# Antibody Fv design against a Nif11-like leader peptide

The target was a Nif11-like leader peptide family natural product from Cyanophyceae, possibly a single domain of it. The binder was an antibody Fv, numbered sequentially along each chain.

Target sequence: MSVEAVNQFLQKVAEDQSLQTELASVLGTPNDRDLTTELAKQNGYDFTSEELWAEVQKRQAELTQKQEAGELEMSDEELEAVAGGVSPI

Starting heavy and light chains: VH: EVQLVESGGGLVQPGGSLRLSCAASGYTISKYIMHWVRQAPGKGLEWVGYNFHGLAITNYNEKFKGRFTISSDKSKNTAYLQMNSLRAEDTAVYYCSRGLGAHGLDYWGQGTLVTVSS VL: DIQMTQSPSSLSASVGDRVTITCRASQAIRSYLAWYQQKPGKAPKLLIYSASRLATGVPSRFSGSGSGTDFTLTISSLQPEDFATYYCQENYSSSTTFGQGTKVEIK

Predicted structure:
């Protein structure tokens, strides 16, 4: 239902730097989860705070996984240079 | 006071990988946007991408999409730029900078030099 | 992507001169434009945001104007510390683009 609205909102934030400025004033305050959801509603995006922050957590986990994969990525030349008996698995 | 300190630059061979760090102090990175901007020797500024840490929003200059990954570790108050499949043309000073959306990039680190050469 | 073109690429000026640098966007960006100063070996410094708003601590001799596609940075009376390279940056779209820079040199 509202996961699509969350994704549309996050896309709008990525495209609208004035909205980013408003969000920067809200994030990190005591009620930021609810205030962020209300700001989204004022901009035509209807979802709950739980739906927003579940999607944010999912995206944060995906970014961490991608960074970890990039840290382990090595060229064939690098693997040959550092291979002292270590097999990639 | 707000400080940004880049590290992790150095010499790397073409096709190699490198991870840059941007340690922030004086503020919490999860509240703001962190940009990466590079400058090749004698050249202008080129935007690499940003991460809006609090909302896990990431955008890249399309030129780098697929090779570079921007991320953060909130517990260390640190942002990262993972660079893969490096080319000679990626040789540059890399800056991190705090963004305020329409209010621009208000704090910058000192930069870290990445040299991609045989 | 939005292309940003600065003019001129370089100029020579004397202390006390009025200096004008222009920036043109390939499409309308409202007033979502920033200006930066960069001295050799240093990181850029924010001067102007939202086309015309002075950043904290920036001297009042700096001013910005424009909206849409055409923007101007003006230094009303050039000082010795103003010899630097100046960059514009659009903050309109999901990406962001710098102009190629304008080098202001001492005559």
């Amino acid at each position: 239902m509202s996961v699509e609205a969350v994704n549309q909102f996050l896309q709008k934030v990525a495209e609208d730097q004035s909205l980013q400025t408003e969000l920067a004033s809200v994030l990190g305050t005591p009620n930021d989860r609810d205030l962020t959801t209300e700001l989204a509603k004022q901009n035509g995006y209807d979802f709950t705070s739980e739906e927003l922050w579940a999607e944010v957590q999912k995206r944060q986990a995906e970014l961490t996984q991608k960074q970890e994969a990039g840290e382990l990525e090595m060229s064939d030349e690098e693997l040959e240079a550092v291979a002292g008996g270590v097999s990639p698995i | 006071e707000v400080q940004l300190v880049e590290s992790g630059g150095g010499l790397v061979q073409p096709g190699g990988s490198l991870r840059l760090s941007c340690a922030a102090s004086g503020y919490t990175i999860s509240k703001y946007i962190m940009h990466w901007v590079r400058q090749a020797p004698g050249k202008g500024l080129e935007w690499v991408g940003y991460n809006f840490h609090g909302l896990a929003i990431t955008n890249y200059n399309e030129k780098f999409k697929g090779r570079f990954t921007i991320s953060s570790d909130k517990s260390k108050n640190t942002a990262y730029l993972q660079m893969n499949s490096l080319r000679a043309e990626d040789t540059a000073v890399y800056y991190c900078s705090r963004g305020l959306g329409a209010h621009g990039l208000d704090y910058w680190g000192q930069g870290t030099l990445v040299t991609v050469s045989s | 992507d939005i292309q940003m073109t600065q003019s001129p690429s370089s100029l020579s000026a004397s202390v006390g001169d009025r200096v004008t640098i222009t920036c043109r966007a390939s499409q309308a960006i409202r007033s979502y434009l920033a200006w930066y100063q960069q001295k050799p070996g240093k990181a850029p410094k924010l001067l102007i945001y939202s086309a015309s708003r002075l950043a904290t601590g920036v001297p009042s001799r700096f001013s910005g104007s424009g909206s849409g596609t055409d923007f101007t940075l003006t230094i009303s009376s050039l000082q010795p510390e103003d010899f630097a390279t100046y960059y514009c940056q659009e903050n309109y779209s999901s990406s962001t683009t710098f102009g190629q820079g304008t080098k202001v040199e001492i005559k």

The site was mostly helical. Heavy CDR-H2 lay against a hydrophobic patch formed by target Leu10, Val13, Leu23, Leu27 and Trp53. CDR-H3 and CDR-L3 met the polar stretch around target Gln17 and Thr21, while the heavy framework reached Gln67 and Glu71.

All structures and changes in binding here were computed, not measured. Each variant was compared with the baseline, the best design up to that point. Binder residues are labelled heavy or light, and all others are the target's.

## 1. Heavy p.Lys31Phe

With heavy p.Lys31Phe, the binder was predicted to bind about as before, so the baseline stood. The ring rested on Leu27 and Gly28, as the lysine had, suggesting that this CDR-H1 position did not need a positive charge.

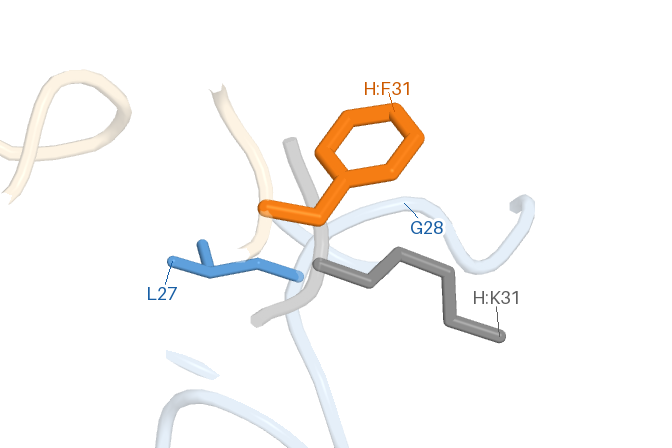
Heavy p.Lys31Phe beside target Leu27 and Gly28, with the old side chain gray, the new one orange and the target blue. Here and below, any dashes link polar atoms that lie close in one sampled model; the text counts only contacts that most of the models share.

## 2. Light p.Asn91Leu + p.Ser94Ala

Predicted binding after light p.Asn91Leu + p.Ser94Ala was better, and this variant became the baseline. In CDR-L3, light residue 91 traded a backbone hydrogen bond to Gln17 for packing against it, while light residue 94 stayed against Glu15. Nonpolar contact with these side chains' carbon stems may have helped, but neither substitution was tested alone.

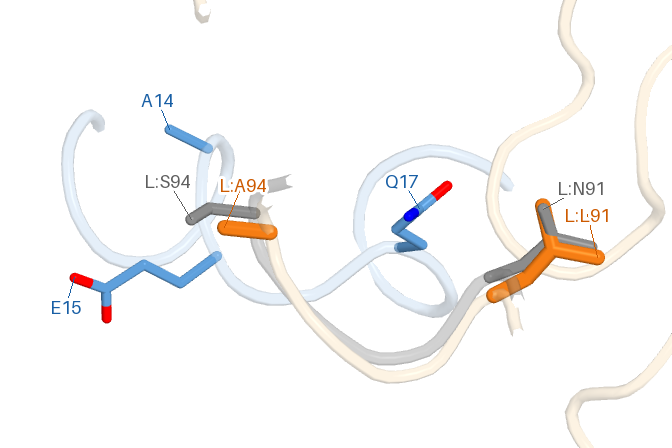
Light p.Asn91Leu + p.Ser94Ala with target Ala14, Glu15 and Gln17.

## 3. Heavy p.Ala102Val

For heavy p.Ala102Val, modelled binding got worse. This CDR-H3 residue added packing against Thr21 but lost its backbone-to-backbone hydrogen bond with Gln17. The larger side chain probably held the two main chains apart.

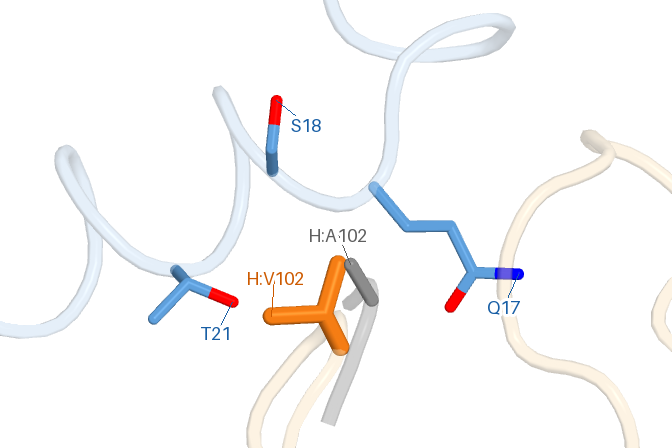
Heavy p.Ala102Val with target Gln17, Ser18 and Thr21.

## 4. Heavy p.Leu55Trp

Heavy p.Leu55Trp made predicted binding far worse. The CDR-H2 leucine had nestled against Leu10 and Leu23. Tryptophan kept Leu23 and reached Leu27, Thr36, Leu52, Trp53 and Val56, but left Leu10. Despite touching more of the target, the ring was probably too bulky to seat well.

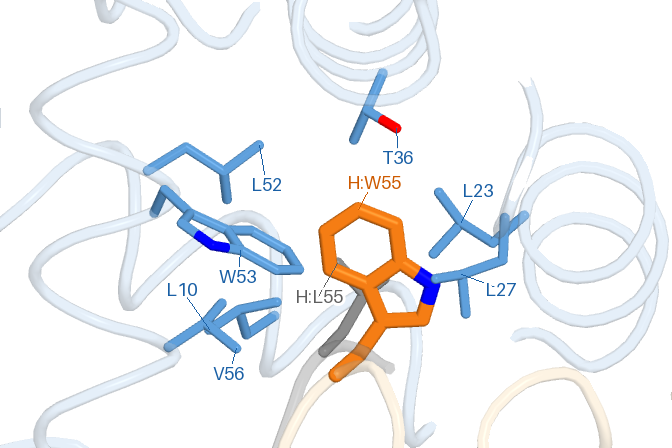
Heavy p.Leu55Trp among target Leu10, Leu23, Leu27, Trp53 and their neighbours.

## 5. Heavy p.Gly101Ser + light p.Thr96Asn

Carrying heavy p.Gly101Ser + light p.Thr96Asn, the binder was expected to bind less readily. The serine pressed on Gln17, which glycine had only grazed, while the asparagine made no lasting target contact. Hydrogen bonds from heavy Tyr50 to Gln20 and from the heavy Leu100 backbone to Thr21 disappeared. Either substitution could have been responsible.

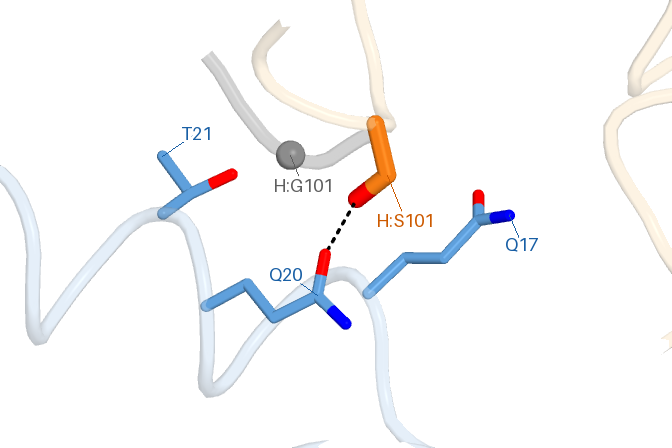
Heavy p.Gly101Ser with target Gln17, Gln20 and Thr21.

## 6. Light p.Thr96Lys

Computed binding after light p.Thr96Lys was worse than the baseline's. Like threonine, lysine merely brushed Gln17, but heavy Leu100 again lost its bond to Thr21. Light position 96 may therefore have mattered indirectly, by supporting CDR-H3.

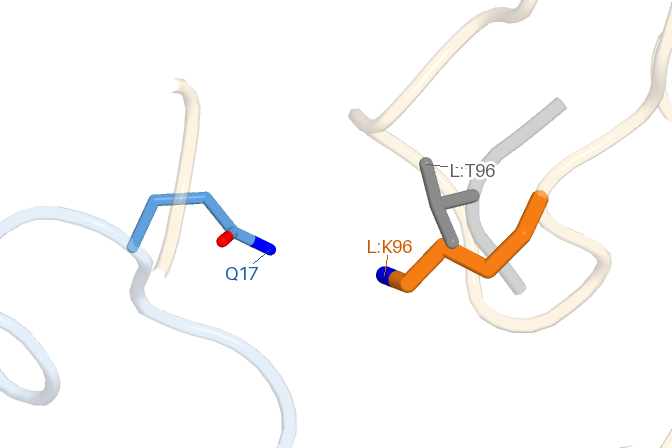
Light p.Thr96Lys near target Gln17.

## 7. Heavy p.Ile57Gly

With heavy p.Ile57Gly, predicted binding got far worse. Isoleucine had covered Leu10, Val13 and Ala14, and without it the binder could not be placed reliably on the target. Glycine presumably removed a hydrophobic anchor and may also have loosened CDR-H2.

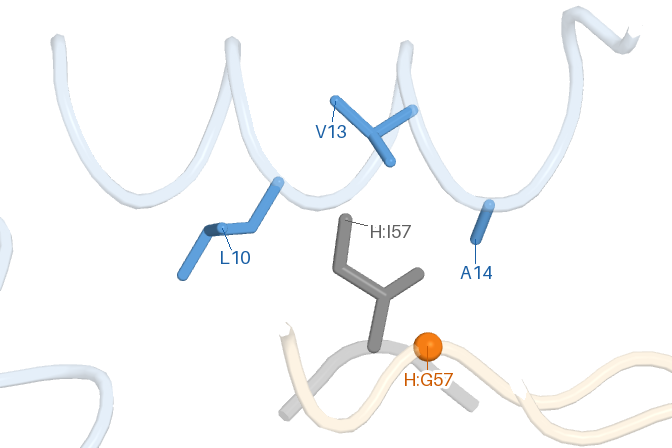
Heavy p.Ile57Gly with target Leu10, Val13 and Ala14.

## 8. Heavy p.Tyr50Leu + light p.Ser93Gln

The pair heavy p.Tyr50Leu + light p.Ser93Gln weakened modelled binding. Tyrosine had hydrogen-bonded to Gln20 and the Ala14 backbone, whereas leucine, lacking a hydroxyl, scarcely reached Gln20. Light residue 93 kept its backbone bond to Gln17. The tyrosine's loss was thus the likelier cause, though it was not isolated.

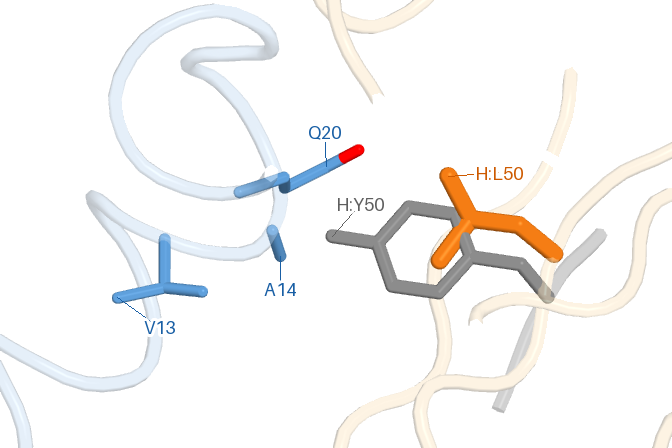
Heavy p.Tyr50Leu with target Val13, Ala14 and Gln20.

## 9. Light p.Tyr32Asp

Given light p.Tyr32Asp, the binder was predicted to bind much as before, and the baseline stayed. The shorter aspartate gave up most of this CDR-L1 position's contact with Ser18. Light Arg30 gained a hydrogen bond to that serine, perhaps compensating.

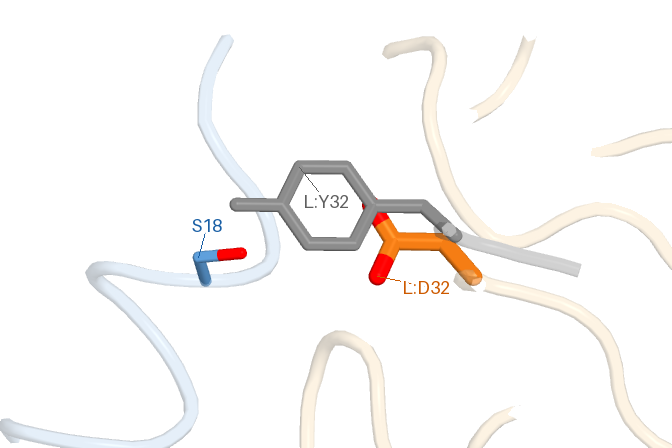
Light p.Tyr32Asp beside target Ser18.

## 10. Heavy p.Tyr50Ile + p.Leu100Tyr

Expected binding after heavy p.Tyr50Ile + p.Leu100Tyr fell below the baseline's. Heavy Tyr100 kept the backbone bond to Thr21 and added packing on Thr21 and Ala24. Heavy Ile50, however, could not reproduce the hydrogen bonds to Ala14 and Gln20. Either substitution might have contributed.

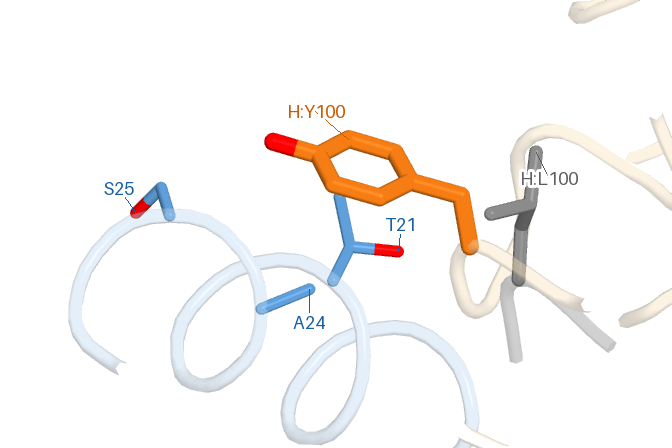
Heavy p.Leu100Tyr with target Thr21, Ala24 and Ser25.

## 11. Heavy p.Ala102Leu

As for heavy p.Ala102Leu, predicted binding got worse. Leucine still lay against Gln17 and Ser18 but, like valine, lost the main-chain bond with Gln17. That pointed to size, rather than valine's particular shape, as the difficulty.

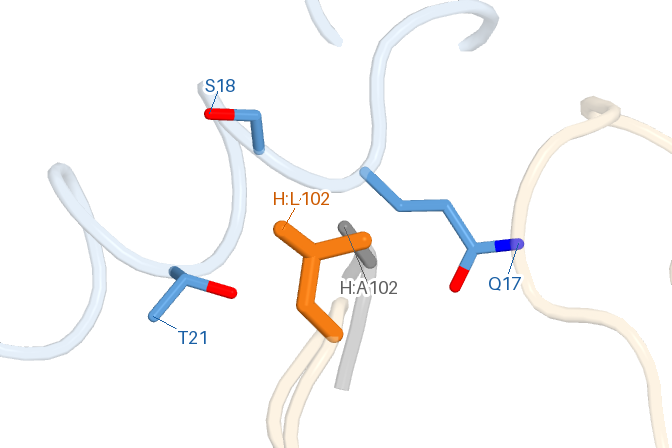
Heavy p.Ala102Leu with target Gln17, Ser18 and Thr21.

## 12. Heavy p.Lys31Met

Heavy p.Lys31Met worsened computed binding. Methionine stayed on Gly28 but lost Leu27, which both lysine and phenylalanine had reached. That lost contact may have accounted for the decline.

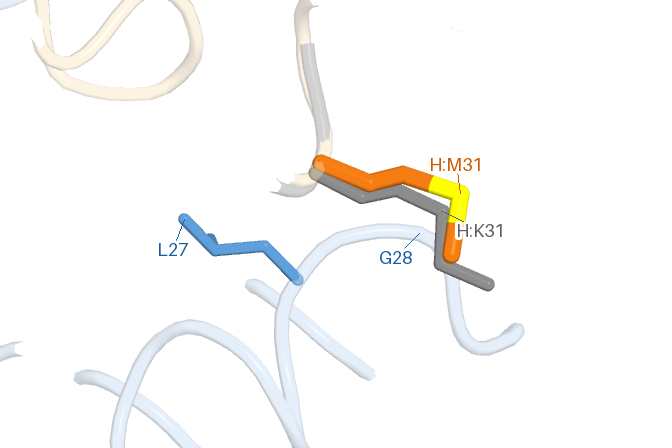
Heavy p.Lys31Met beside target Leu27 and Gly28.

## 13. Heavy p.Gly54Leu + p.Ile57Met

With heavy p.Gly54Leu + p.Ile57Met, the binder was predicted to bind less readily. Where glycine had made little contact, heavy Leu54 met Leu27 and Trp53, and its backbone bonded to Gln60. Heavy Met57 lost Leu10, the pose shifted, and heavy Phe52 left Val13 and Gln20. A disturbed hydrophobic anchor was a plausible cause, but the substitutions were not separated.

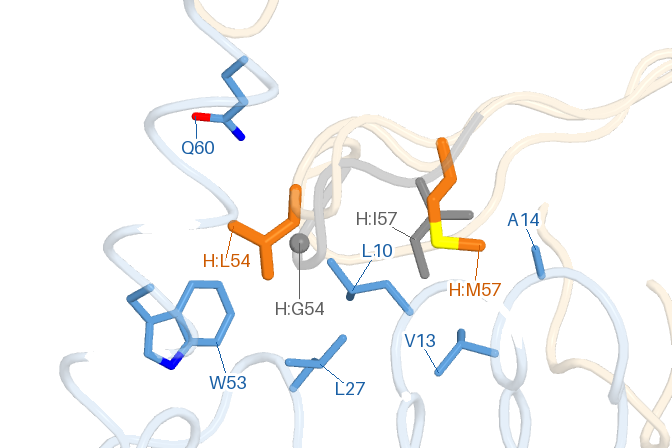
Heavy p.Gly54Leu + p.Ile57Met with target Leu10, Val13, Ala14, Leu27, Trp53 and Gln60.

## 14. Heavy p.Gly54Arg

Modelled binding after heavy p.Gly54Arg was better, making this the new baseline. The arginine lay against Leu27 and Trp53 and formed a salt bridge with Asp32, although heavy Phe52 lost Gln20. A long carbon stem with a charged tip appeared to suit this boundary between hydrophobic and acidic surface.

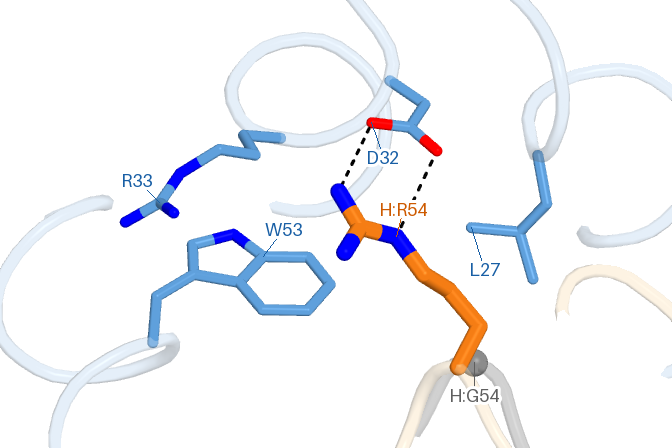
Heavy p.Gly54Arg with target Leu27, Asp32, Arg33 and Trp53.

## 15. Heavy p.Leu100Phe

For heavy p.Leu100Phe, predicted binding got worse. The backbone bond to Thr21 survived and the ring gained Ala24, so local contacts did not explain the result. Farther away, heavy framework Asn84 lost a hydrogen bond to the Gly70 backbone.

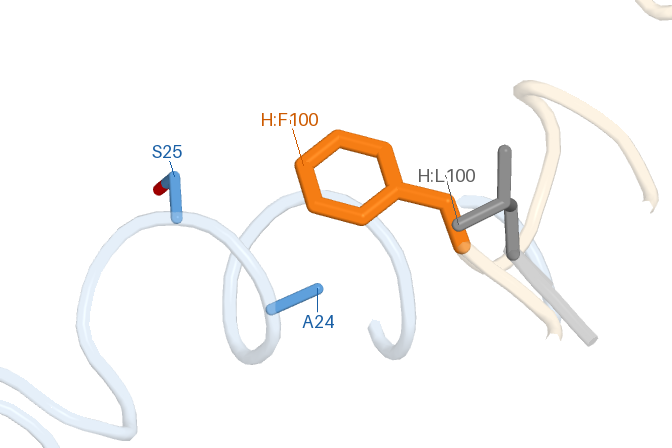
Heavy p.Leu100Phe with target Ala24 and Ser25.

## 16. Heavy p.Ala102Phe

Heavy p.Ala102Phe left computed binding far worse. The ring contacted Gln17, Ser18 and Thr21, but the main-chain bond with Gln17 was again absent, and framework contacts with Gln67, Gly70 and Glu78 were lost. The bulkiest residue tried here cost the most, consistent with crowding.

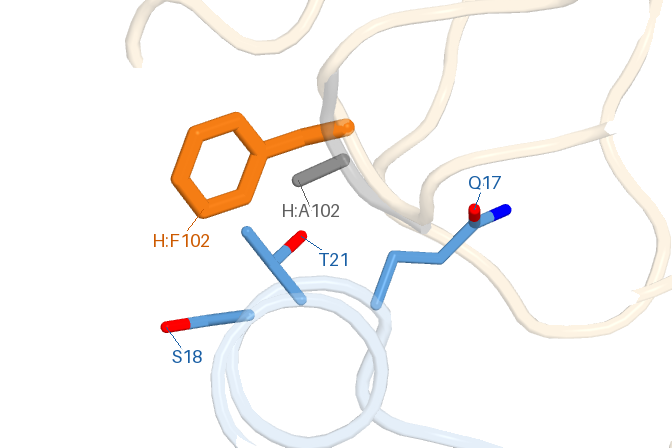
Heavy p.Ala102Phe with target Gln17, Ser18 and Thr21.

## 17. Heavy p.Lys31Asn

Bearing heavy p.Lys31Asn, the binder was predicted to bind more readily, and the substitution was kept. In this baseline the lysine touched only Gly28, whereas asparagine rested on Leu27. Regaining Leu27 may have helped, but phenylalanine had touched it without benefit, so contacts explained the gain only partly.

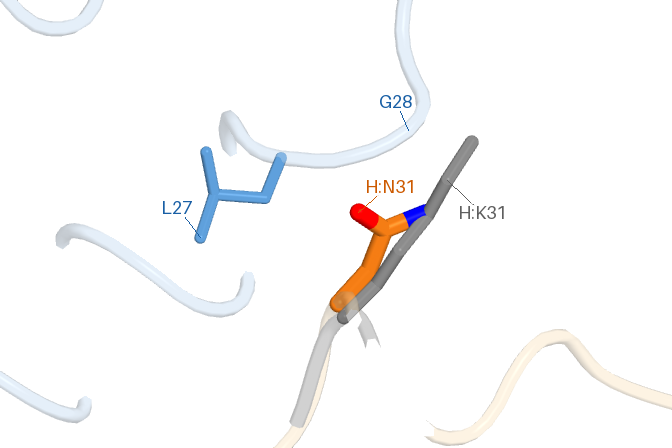
Heavy p.Lys31Asn beside target Leu27 and Gly28.

## The resulting design

Variant 17 was the best overall, combining heavy p.Lys31Asn + p.Gly54Arg with light p.Asn91Leu + p.Ser94Ala. It was predicted to bind far better than the starting design, with a confidently modelled interface.

Final heavy and light chains: VH: EVQLVESGGGLVQPGGSLRLSCAASGYTISNYIMHWVRQAPGKGLEWVGYNFHRLAITNYNEKFKGRFTISSDKSKNTAYLQMNSLRAEDTAVYYCSRGLGAHGLDYWGQGTLVTVSS VL: DIQMTQSPSSLSASVGDRVTITCRASQAIRSYLAWYQQKPGKAPKLLIYSASRLATGVPSRFSGSGSGTDFTLTISSLQPEDFATYYCQELYSASTTFGQGTKVEIK

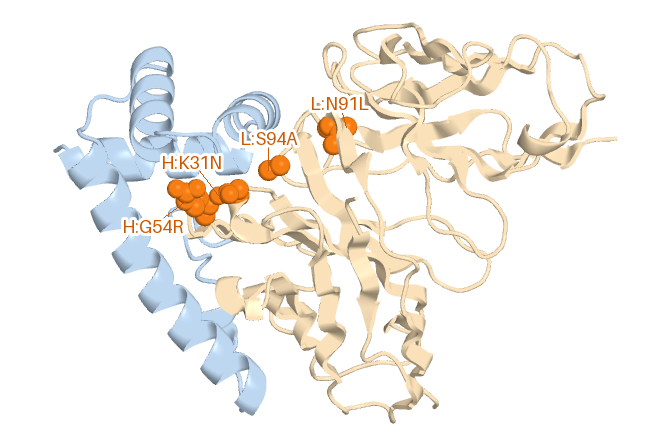
The final complex, with the target pale blue, the binder pale orange and the substituted side chains as orange spheres.

## What the target favored

The predictions favored a hydrophobic CDR-H2 core, with heavy Phe52, Leu55 and Ile57 covering target Leu10, Val13, Ala14, Leu23, Leu27 and Trp53. Beside it, they favored a long, positive side chain at heavy 54 to reach Asp32, although Arg33 placed a like charge nearby. Heavy 50 appeared to need tyrosine's hydrogen bonds to Ala14 and Gln20, though it was only changed in paired variants.

Around Gln17 and Thr21, the predictions favored close backbone contact, with a small alanine at heavy 102, leucine at heavy 100 and threonine at light 96. Light Leu91 and Ala94 were favored as a pair, and asparagine did best at heavy 31.

The substitutions to avoid, on these predictions, were larger residues at heavy 102, tryptophan at heavy 55, glycine at heavy 57 and aromatics at heavy 100. Extra contacts did not pay when they came at the cost of Leu10 packing or the main-chain bond to Gln17.